# Reshaping a Three-Helix Minibinder for the TipAS Antibiotic-Recognition Domain

The target is the TipAS antibiotic-recognition domain-containing protein from Clostridia; the sequence below may be one domain of it. TipAS domains are known for binding thiopeptide antibiotics. The binder is a 90-residue minibinder with three helices.

Target sequence: MLGSSTKNSVITRSAASFLLNRRPKNGCISRSWVNKMKNYETEARSRWGNTDAYREHEQKTKNYTKEKWAEANDGMMAIFAEFAVCKNSGASTNSAEAQALVAKLQAHITANYYTCTDEILAGLGQMYVADERFKKNIDKYGEGTAEFAADAIAAYTK

Starting binder sequence: DDDDDDGEGFFERYYELRRKFNRKIVDALEGIKDPEELYRRIKRTFRKYSRKIRRLLAKNLALARFVYRRFRRRLRDIRELLREIREAAQ

This is the structural model for those sequences.
């Protein structure tokens, strides 16, 4: 027995299914992105734990109290306040005063966090001006402070 | 505003923010069928997460380097997700 209207219904259902699949809803996008979010969870510690600086940081700070963390960070931010004063005095970024502040910053990070090589320091300076939030935090001491410090760091680490 | 950094380390706070963000994105992807609503929810959730992460990174400019690349990658990934949702709605 060969019903013709049943065959037409099958074809119609296939076309409708194809059109529905061409407008992806939460199904296809959601599964792909859910899996990607889960993969981010498994990446948590493995990548940054492979660097000497990260491991050194862990050892140096493992017994820091809340007060010690605050002291270390406040000391670093005070150096950025000094960069602002230096900038406002009219000193250039390659002046002896600005370069001494860069050395002070490098020594502070090394003493409190990890050995801050010239390569790491250069990367920090680039990071501070690459994102508006870093710039805004540093520039609370004076407009342009982050860029002044980044330029001084770039001169220091040439 | 989140004031709990007094009792947590920098990396523990980063892990907590990321875990909460991932859960919210997964919940939205699994629970919201309307592409326009999903787009708005993901965008709002990511904006809140971005603000919290940037505030955290700014609190310790020496340690931010260890997580900044992952944060930048997350920005790119969520922009791609939002683009895909918008294309699916057209």
């Amino acid at each position: 027995m060969l019903g013709s209207s049943t065959k037409n219904s099958v074809i119609t259902r296939s076309a409708a299914s194809f059109l529905l699949n061409r407008r992806p809803k939460n199904g296809c996008i959601s599964r792909s992105w859910v899996n990607k979010m889960k993969n981010y969870e498994t990446e948590a510690r493995s990548r940054w734990g492979n660097t000497d600086a990260y491991r050194e940081h862990e050892q140096k700070t493992k017994n820091y109290t809340k007060e010690k963390w605050a002291e270390a960070n406040d000391g670093m931010m005070a150096i950025f306040a000094e960069f602002a004063v230096c900038k406002n005095s009219g000193a250039s970024t390659n002046s002896a005063e600005a370069q001494a502040l860069v050395a002070k910053l490098q020594a502070h990070i090394t003493a409190n966090y990890y050995t801050c090589t010239d390569e790491i320091l250069a990367g920090l300076g680039q990071m501070y001006v690459a994102d508006e939030r870093f710039k805004k935090n540093i520039d609370k001491y004076g407009e342009g402070t982050a860029e002044f410090a980044a330029d001084a760091i770039a001169a220091y680490t040439k | 505003d989140d004031d709990d950094d007094d009792g947590e380390g920098f990396f523990e706070r980063y892990y907590e923010l990321r875990r909460k963000f991932n859960r919210k994105i997964v919940d939205a992807l699994e629970g919201i069928k309307d592409p326009e609503e999903l787009y708005r929810r993901i965008k709002r959730t990511f904006r809140k997460y971005s603000r919290k992460i940037r505030r955290l990174l700014a609190k310790n400019l020496a340690l931010a380097r260890f997580v900044y690349r992952r944060f930048r990658r997350r920005l790119r990934d969520i922009r791609e997700l939002l683009r895909e949702i918008r294309e699916a709605a057209q």

The site is mostly helical. Its surface mixes aromatic residues (Trp33, Tyr40, Trp48, Tyr54, Trp69, Tyr113), greasy ones (Met37, Leu124, Met127, Phe134) and charged ones (Glu43, Arg45, Arg47, Asp131). Binder helix 1 lies along part of this surface, while helix 3 supplies many of the remaining contacts.

Every structure and every outcome here is computed; nothing has been measured, and whether any of these designs binds is unknown. Each trial applies its substitutions to the incumbent, the best-ranked design so far.

## Trial 1

The substitutions are phenylalanine 66 to leucine and arginine 70 to histidine, both in binder helix 3. Together they are expected to help, and the pair becomes the incumbent. Leu66 keeps the old contacts with the target's Ala53, Tyr54 and Tyr114 and adds Asn50. Arg70 made a salt bridge with the target's Glu43 but sat close to Arg47, which has the same charge. His70 keeps a hydrogen bond to Glu43 and its contact with Trp48. Perhaps histidine helps by keeping a polar link while usually carrying less positive charge near Arg47.

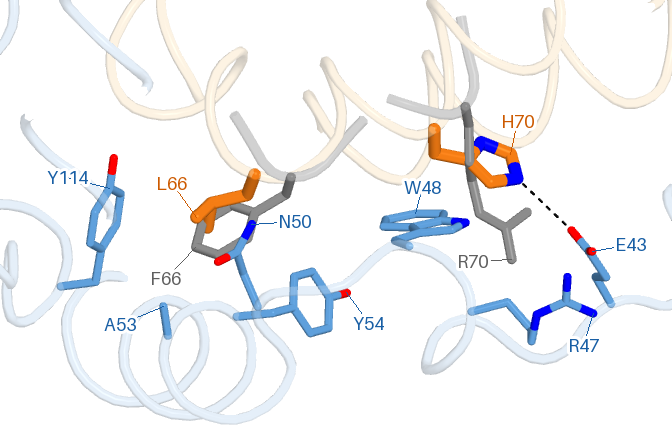
Binder substitutions phenylalanine 66 to leucine and arginine 70 to histidine, with the old side chains gray, the new ones orange and target residues including Glu43, Arg47, Trp48, Tyr54 and Tyr114 blue. Throughout, dashed lines are the polar contacts of just the one model drawn; a bond that most other predictions lack is treated as absent in the text.

## Trial 2

Here arginine 23 becomes alanine and leucine 66 becomes asparagine. Predicted affinity decreases sharply, so the incumbent stays. On helix 1, Ala23 cannot make the salt bridge that Arg23 formed with the target's Glu41. On helix 3, Leu66 nestled against Asn50, Ala53, Tyr54 and Tyr114, whereas Asn66 only grazes Trp48 and Thr51. A polar side chain probably suits this largely nonpolar spot poorly, though the pair cannot be separated.

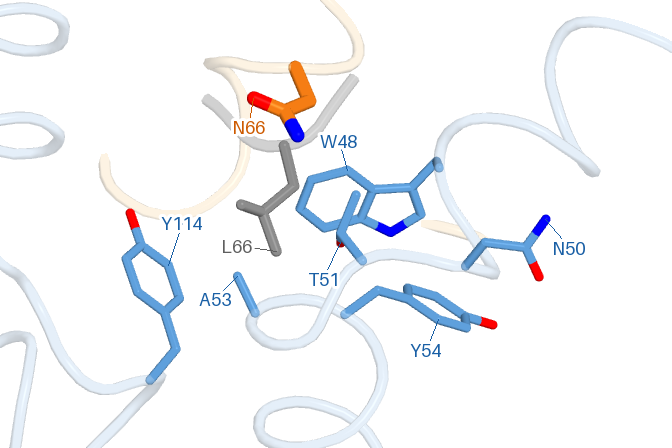
Binder leucine 66 to asparagine, near the target's Trp48, Asn50, Thr51, Ala53, Tyr54 and Tyr114.

## Trial 3

This trial combines leucine 66 to glutamine, histidine 70 to phenylalanine and arginine 72 to lysine, all in helix 3. The set ranks far lower than the incumbent, which is kept. The predicted placement is too uncertain to read new contacts from. What is at stake is clearer: Leu66's contacts around the target's Tyr54 and Tyr114, and His70's hydrogen bond to Glu43. Phenylalanine has no polar group to replace that bond, a possible contributor to the drop. Arg72 had only a slight contact with Ala130.

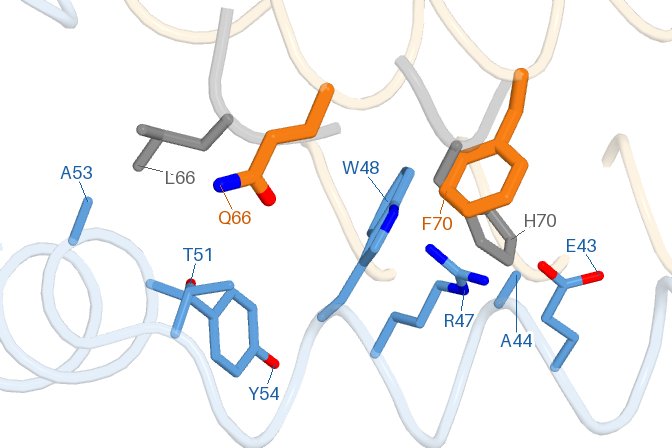
Binder leucine 66 to glutamine and histidine 70 to phenylalanine, near the target's Glu43, Trp48, Ala53 and Tyr54.

## Trial 4

The substitutions are arginine 51 to lysine in helix 2, with tyrosine 68 to phenylalanine and glutamate 84 to arginine in helix 3. The combination is expected to hurt badly, and none of it is carried forward. Phe68 still meets the target's Met127 and Phe134, and even adds Ala130. Glu84, by contrast, had a hydrogen bond to Trp33 and contact with Ile29; Arg84 merely brushes both. Losing that bond may matter, but the trial does not isolate it. Residue 51 was peripheral before and makes no steady contact after.

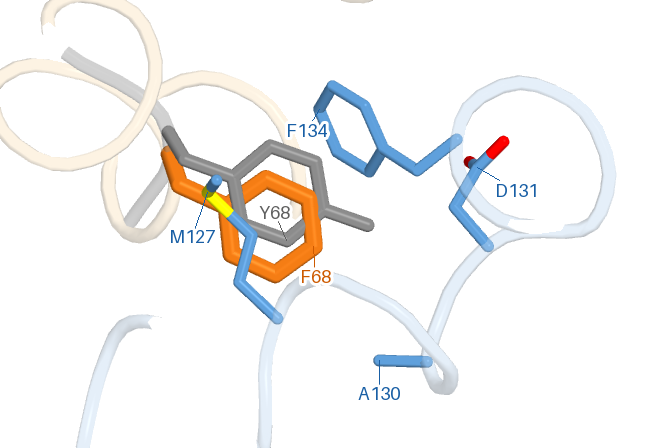
Binder tyrosine 68 to phenylalanine, beside the target's Met127, Ala130, Asp131 and Phe134.

## Trial 5

Valine 26 becomes aspartate, lysine 33 becomes glutamine and glutamate 84 becomes lysine. Predicted affinity decreases, and the incumbent remains in place. The whole binder also settles differently on the target, so contact changes need caution. Val26, in helix 1, lay against the target's Met37 and Lys38; Asp26 meets Val34 instead. In the following loop, residue 33 gives up its backbone hydrogen bond to Asn26 and touches Thr12. Lys84 loses Glu84's hydrogen bond to Trp33. One plausible cost is placing a charge at position 26, beside nonpolar Val34.

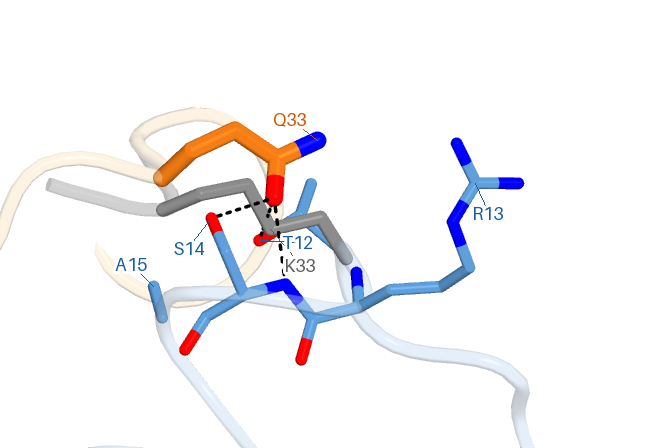
Binder lysine 33 to glutamine, with the old binder laid onto the new pose near the target's Thr12, Arg13, Ser14 and Ala15.

## Trial 6

Aspartate 5 changes to tryptophan, asparagine 60 to arginine and aspartate 77 to methionine. This trio ranks far below the incumbent and is dropped. Its modelled arrangement is not dependable enough to describe new contacts. Before the change, Asp5 in the leading loop made a salt bridge with the target's Lys66, Asn60 hydrogen-bonded to Tyr113, and Asp77 in helix 3 hydrogen-bonded to Tyr40 while touching Trp33. Tryptophan and methionine lack the negative charge of the aspartates they replace, which may explain part of the loss.

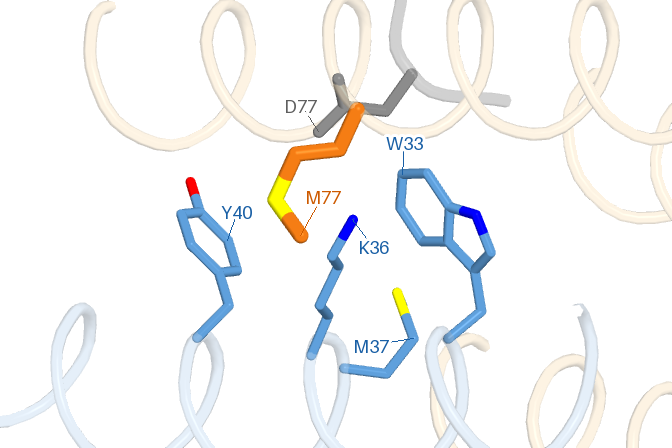
Binder aspartate 77 to methionine, near the target's Trp33, Lys36, Met37 and Tyr40.

## Trial 7

Two helix 3 substitutions come next: leucine 61 to asparagine and valine 67 to lysine. They are expected to hurt severely, so the incumbent is unchanged. Leu61 sat among the target's Met127, Tyr128, Phe134 and Ile138, and Val67 rested on Trp48. The variant's own contacts cannot be trusted, but both changes put polar or charged groups where greasy side chains had been. That mismatch is a reasonable inference for the pair, not proof against either one.

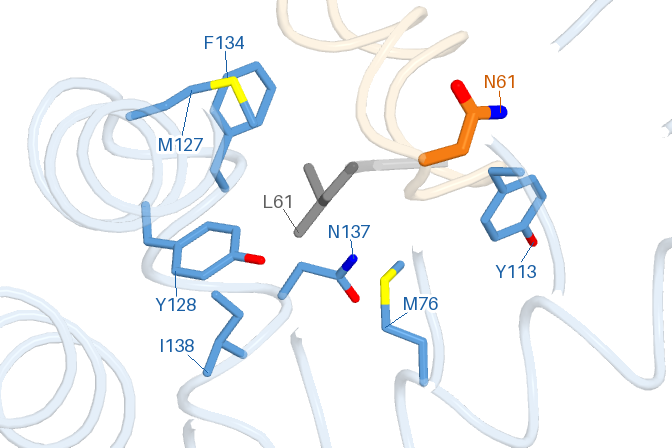
Binder leucine 61 to asparagine, with the variant laid onto the earlier design's pose near the target's Met127, Tyr128, Phe134 and Ile138.

## Trial 8

Leucine 29 and leucine 63 both become isoleucine. The result ranks lower than the incumbent, which carries on. Ile63, in helix 3, retains contact with the target's His57, Trp69 and Tyr113. Ile29, near the end of helix 1, keeps only Ser30: contacts with Trp33 and Val34 disappear, as does the backbone hydrogen bond to Ser30. The different shape of isoleucine may fit less well at position 29, where the visible losses lie.

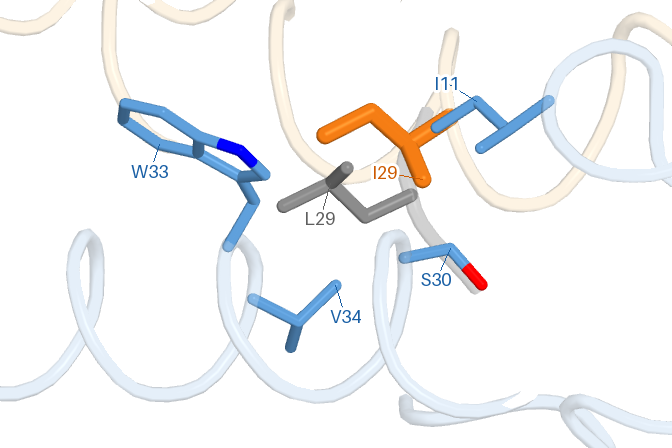
Binder leucine 29 to isoleucine, near the target's Ile11, Ser30, Trp33 and Val34.

## Trial 9

Aspartate 5 is replaced by glycine and leucine 66 by lysine. Predicted affinity decreases by a large margin, and neither substitution is kept. Gly5 has no side chain with which to hold the target's Lys66, so that salt bridge vanishes. The binder's new lysine 66 touches the target's Trp48 and Tyr114 but gives up Asn50, Ala53 and Tyr54. A positive charge in place of leucine's nonpolar side chain is a likely burden, although the loss at position 5 may contribute.

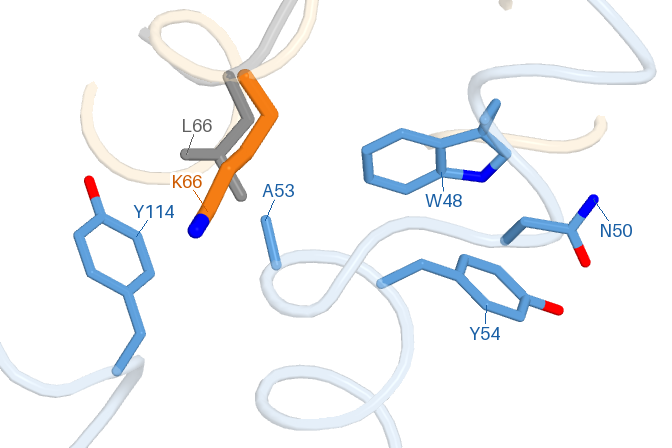
Binder leucine 66 to lysine, near the target's Trp48, Asn50, Ala53, Tyr54 and Tyr114.

## Trial 10

The pair is lysine 59 to glutamine, at the end of helix 2, and leucine 63 to tyrosine, in helix 3. It is expected to hurt substantially, leaving the incumbent as it was. Residue 59 has the same slight contact with the target's Asn73 before and after. Tyr63 gains a hydrogen bond to His57 and a contact with Tyr114, but loses Trp69. Tyrosine's extra bulk may disturb the fit here; a new hydrogen bond evidently does not guarantee a better prediction.

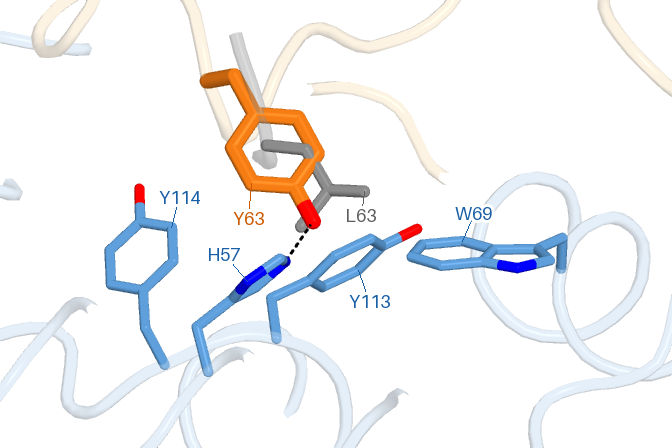
Binder leucine 63 to tyrosine, near the target's His57, Trp69, Tyr113 and Tyr114.

## Trial 11

Arginine 65 becomes tyrosine, tyrosine 68 becomes isoleucine and alanine 88 becomes serine, all in helix 3. The set ranks lower, and the incumbent holds. Tyr65 exchanges a hydrogen bond to the backbone of the target's Glu119 for contact with Met127, while staying against Ile120, Gly123 and Leu124. Ile68 retains both Met127 and Phe134, and residue 88 stays marginal. Elsewhere, binder Arg23 and Glu30 lose salt bridges with Glu41 and Lys38. These contacts do not single out a cause.

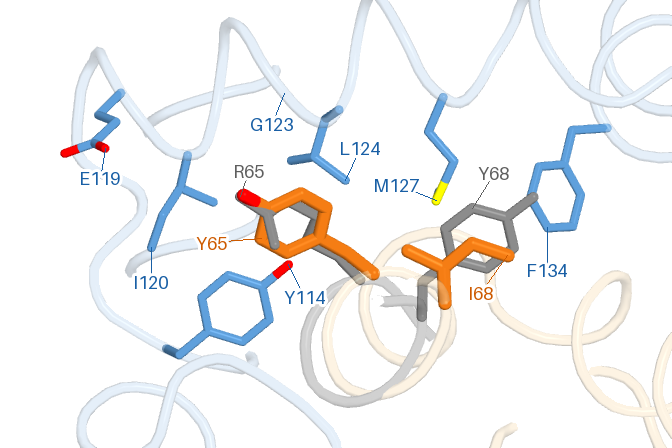
Binder arginine 65 to tyrosine and tyrosine 68 to isoleucine, near the target's Glu119, Ile120, Leu124, Met127 and Phe134.

## Trial 12

Arginine 74 changes to valine and alanine 89 to arginine, both in helix 3. Predicted affinity is essentially unchanged, so the incumbent is retained. Val74 still rests against the target's Tyr40, as Arg74 did. Residue 89 makes no steady contact in either form. The continued contact with Tyr40 fits the neutral result, suggesting that arginine's charge is not essential at position 74.

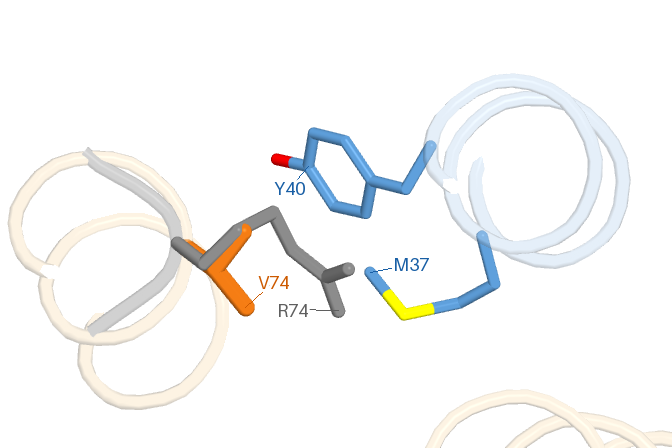
Binder arginine 74 to valine, near the target's Met37 and Tyr40.

## Trial 13

The same two positions change again, now arginine 74 to tryptophan and alanine 89 to aspartate. The design ranks level with the incumbent, and the substitutions are not adopted. Trp74 loses its predecessor's contact with the target's Tyr40. Asp89 forms a salt bridge with the target's Arg23, a pairing of opposite charges that might offset the loss. The trial cannot show whether the two effects really cancel.

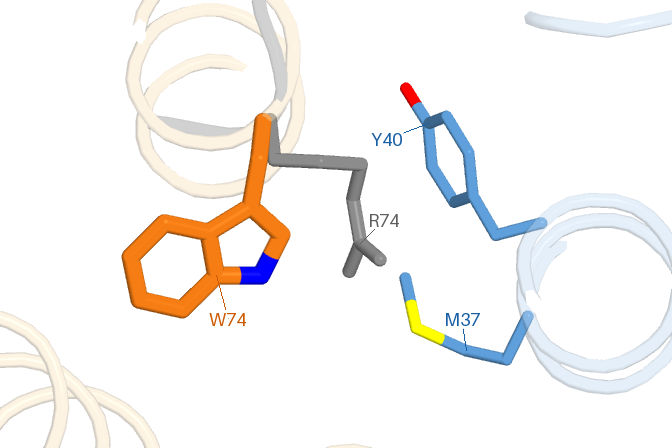
Binder arginine 74 to tryptophan, near the target's Met37 and Tyr40.

## Trial 14

Tyrosine 15 becomes glutamate in helix 1, while arginine 65 becomes tyrosine and glutamate 80 becomes glutamine in helix 3. Predicted affinity increases, and all three substitutions enter the new incumbent. Tyr15 had only light contact with the target's Glu41, Glu43 and Trp48; Glu15 lies against Arg45 and Trp48. Tyr65 again trades the hydrogen bond to Glu119's backbone for contact with Met127, and Gln80 stays on Trp33. Glutamate's negative charge near Arg45 may help, but credit belongs to the trio.

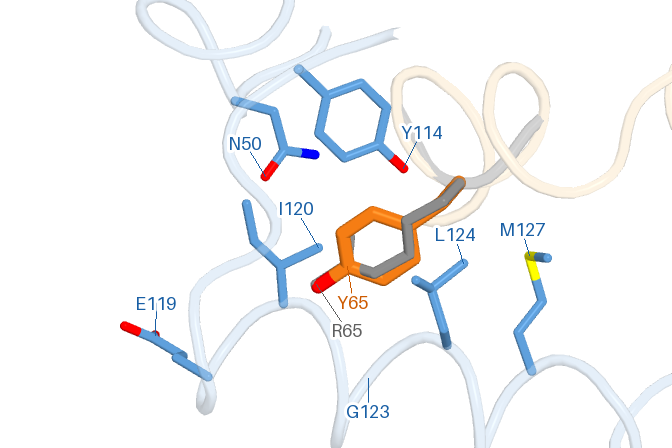
Binder arginine 65 to tyrosine, near the target's Tyr114, Glu119, Ile120, Gly123, Leu124 and Met127.

## Trial 15

Lysine 33 is changed to aspartate and isoleucine 78 to threonine. The outcome is a near tie, and the incumbent stays. In the loop after helix 1, Asp33 lacks the backbone hydrogen bond that residue 33 made to the target's Asn26. In helix 3, Thr78 has a weaker contact with Met37 than Ile78 did. Binder Arg23 regains a salt bridge with Glu41, an attraction of opposite charges that may compensate.

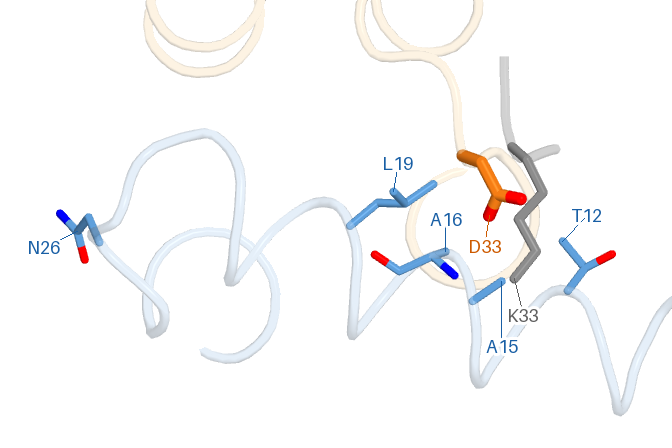
Binder lysine 33 to aspartate, near the target's Thr12, Ala15, Ala16, Leu19 and Asn26.

## Trial 16

Asparagine 22 becomes alanine, together with lysine 33 to aspartate. Predicted affinity barely moves, and the incumbent is kept. Asn22's side chain hydrogen-bonded to the backbone of the target's Met37; Ala22 cannot do so and lies against Glu41 instead. Residue 33 again loses its backbone bond to Asn26. As in the previous trial, Arg23 of the binder forms a salt bridge with Glu41, which could balance some of what is lost.

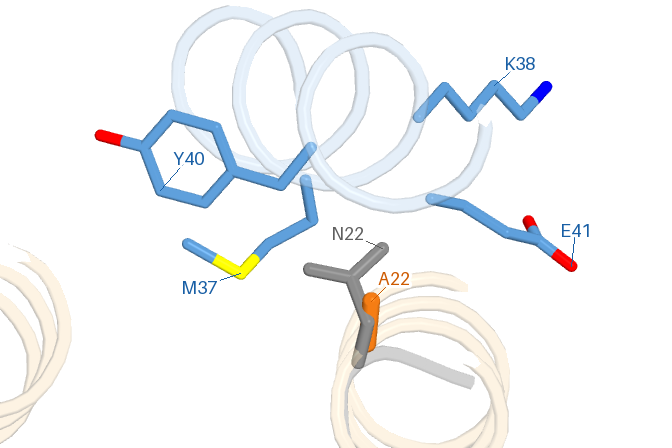
Binder asparagine 22 to alanine, near the target's Met37, Lys38, Tyr40 and Glu41.

## Trial 17

Tyrosine 65 and leucine 66, neighbors in helix 3, both become phenylalanine. The double substitution is expected to hurt, and the incumbent survives. Phe65 keeps the target's Ile120 and Leu124 but loses Gly123 and Met127. Phe66 exchanges Asn50 for His57 while holding Ala53, Tyr54 and Tyr114. Nearby, Lys59 and Asn60 lose hydrogen bonds to Asn73 and Tyr113. Phenylalanine's larger size at position 66 may be a factor, but the two changes remain entangled.

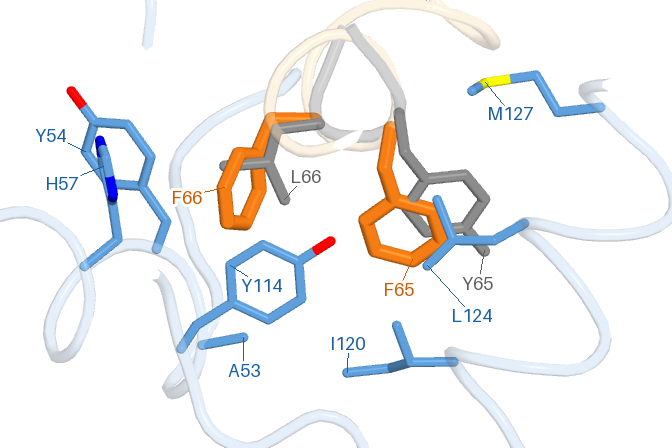
Binder tyrosine 65 to phenylalanine and leucine 66 to phenylalanine, near the target's Tyr54, His57, Tyr114, Ile120, Leu124 and Met127.

## Trial 18

Arginine 55 becomes serine in helix 2 and glutamine 80 becomes phenylalanine in helix 3. The design ranks about equal to the incumbent, so nothing is carried forward. Ser55 gains a hydrogen bond to the target's Arg133, where Arg55 had only a glancing contact. Phe80 remains against Trp33, just as Gln80 did, though Glu84 loses some contact there. The shared contact at position 80 is consistent with the neutral result.

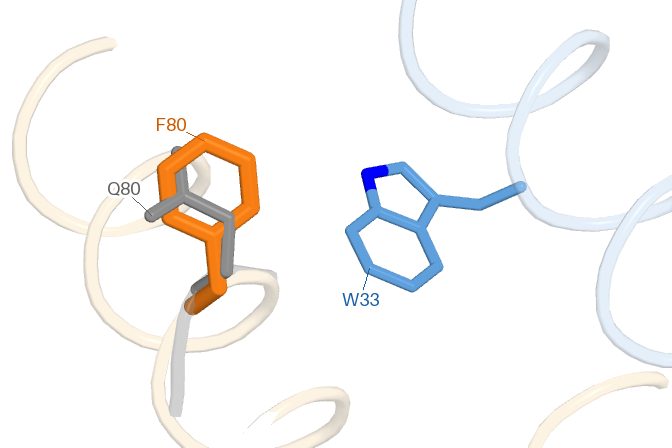
Binder glutamine 80 to phenylalanine, beside the target's Trp33.

## The final design

The incumbent from Trial 14 is the overall best. It carries Glu15, Tyr65, Leu66, His70 and Gln80, and its predicted affinity is far higher than the starting design's.

Final binder sequence: DDDDDDGEGFFERYEELRRKFNRKIVDALEGIKDPEELYRRIKRTFRKYSRKIRRLLAKNLALAYLVYRHFRRRLRDIRQLLREIREAAQ

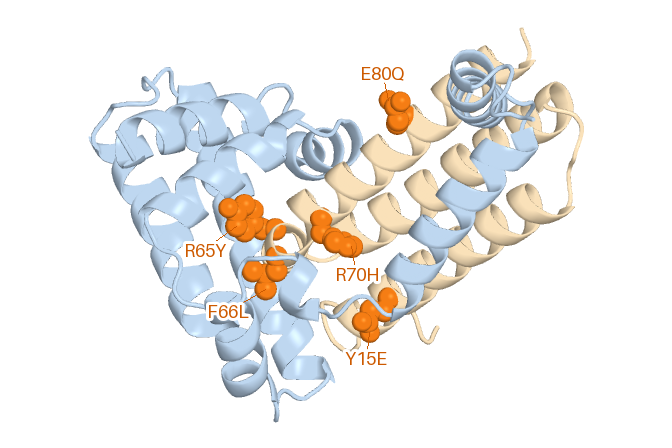
The whole final complex, with the target pale blue, the binder pale orange and the side chains that differ from the start shown as orange spheres.

## What this target wants from a binder

The predictions favor a greasy core on helix 3. Leu61 faces the target's Met127, Tyr128, Phe134 and Ile138; Leu63 meets His57 and Trp69; Leu66 sits by Ala53, Tyr54 and Tyr114; Val67 covers Trp48. Position 66 has the broadest evidence: sets containing asparagine, glutamine or lysine there fall far behind, and phenylalanine is on the lower-ranked side both times it is compared with leucine. On helix 1, Leu29 similarly suits Ser30, Trp33 and Val34.

Around that core, the predictions favor selected polar contacts: Asp77 with Tyr40, Glu84 with Trp33, and His70 with Glu43. Glu15 near Arg45 belongs to a winning set. Tyr65 does too, but it also appears in a losing one, so its value depends on its companions or remains unresolved.

Positions 22, 74, 78, 80 and 89 look more forgiving in the combinations tried. Position 33 accepts aspartate in two near ties, though glutamine there belongs to a losing set.

What the predictions advise against is polar or charged replacements in the leucine core, and a positive side chain at position 84. Because every trial changes more than one residue, these are leads to test singly, not settled rules.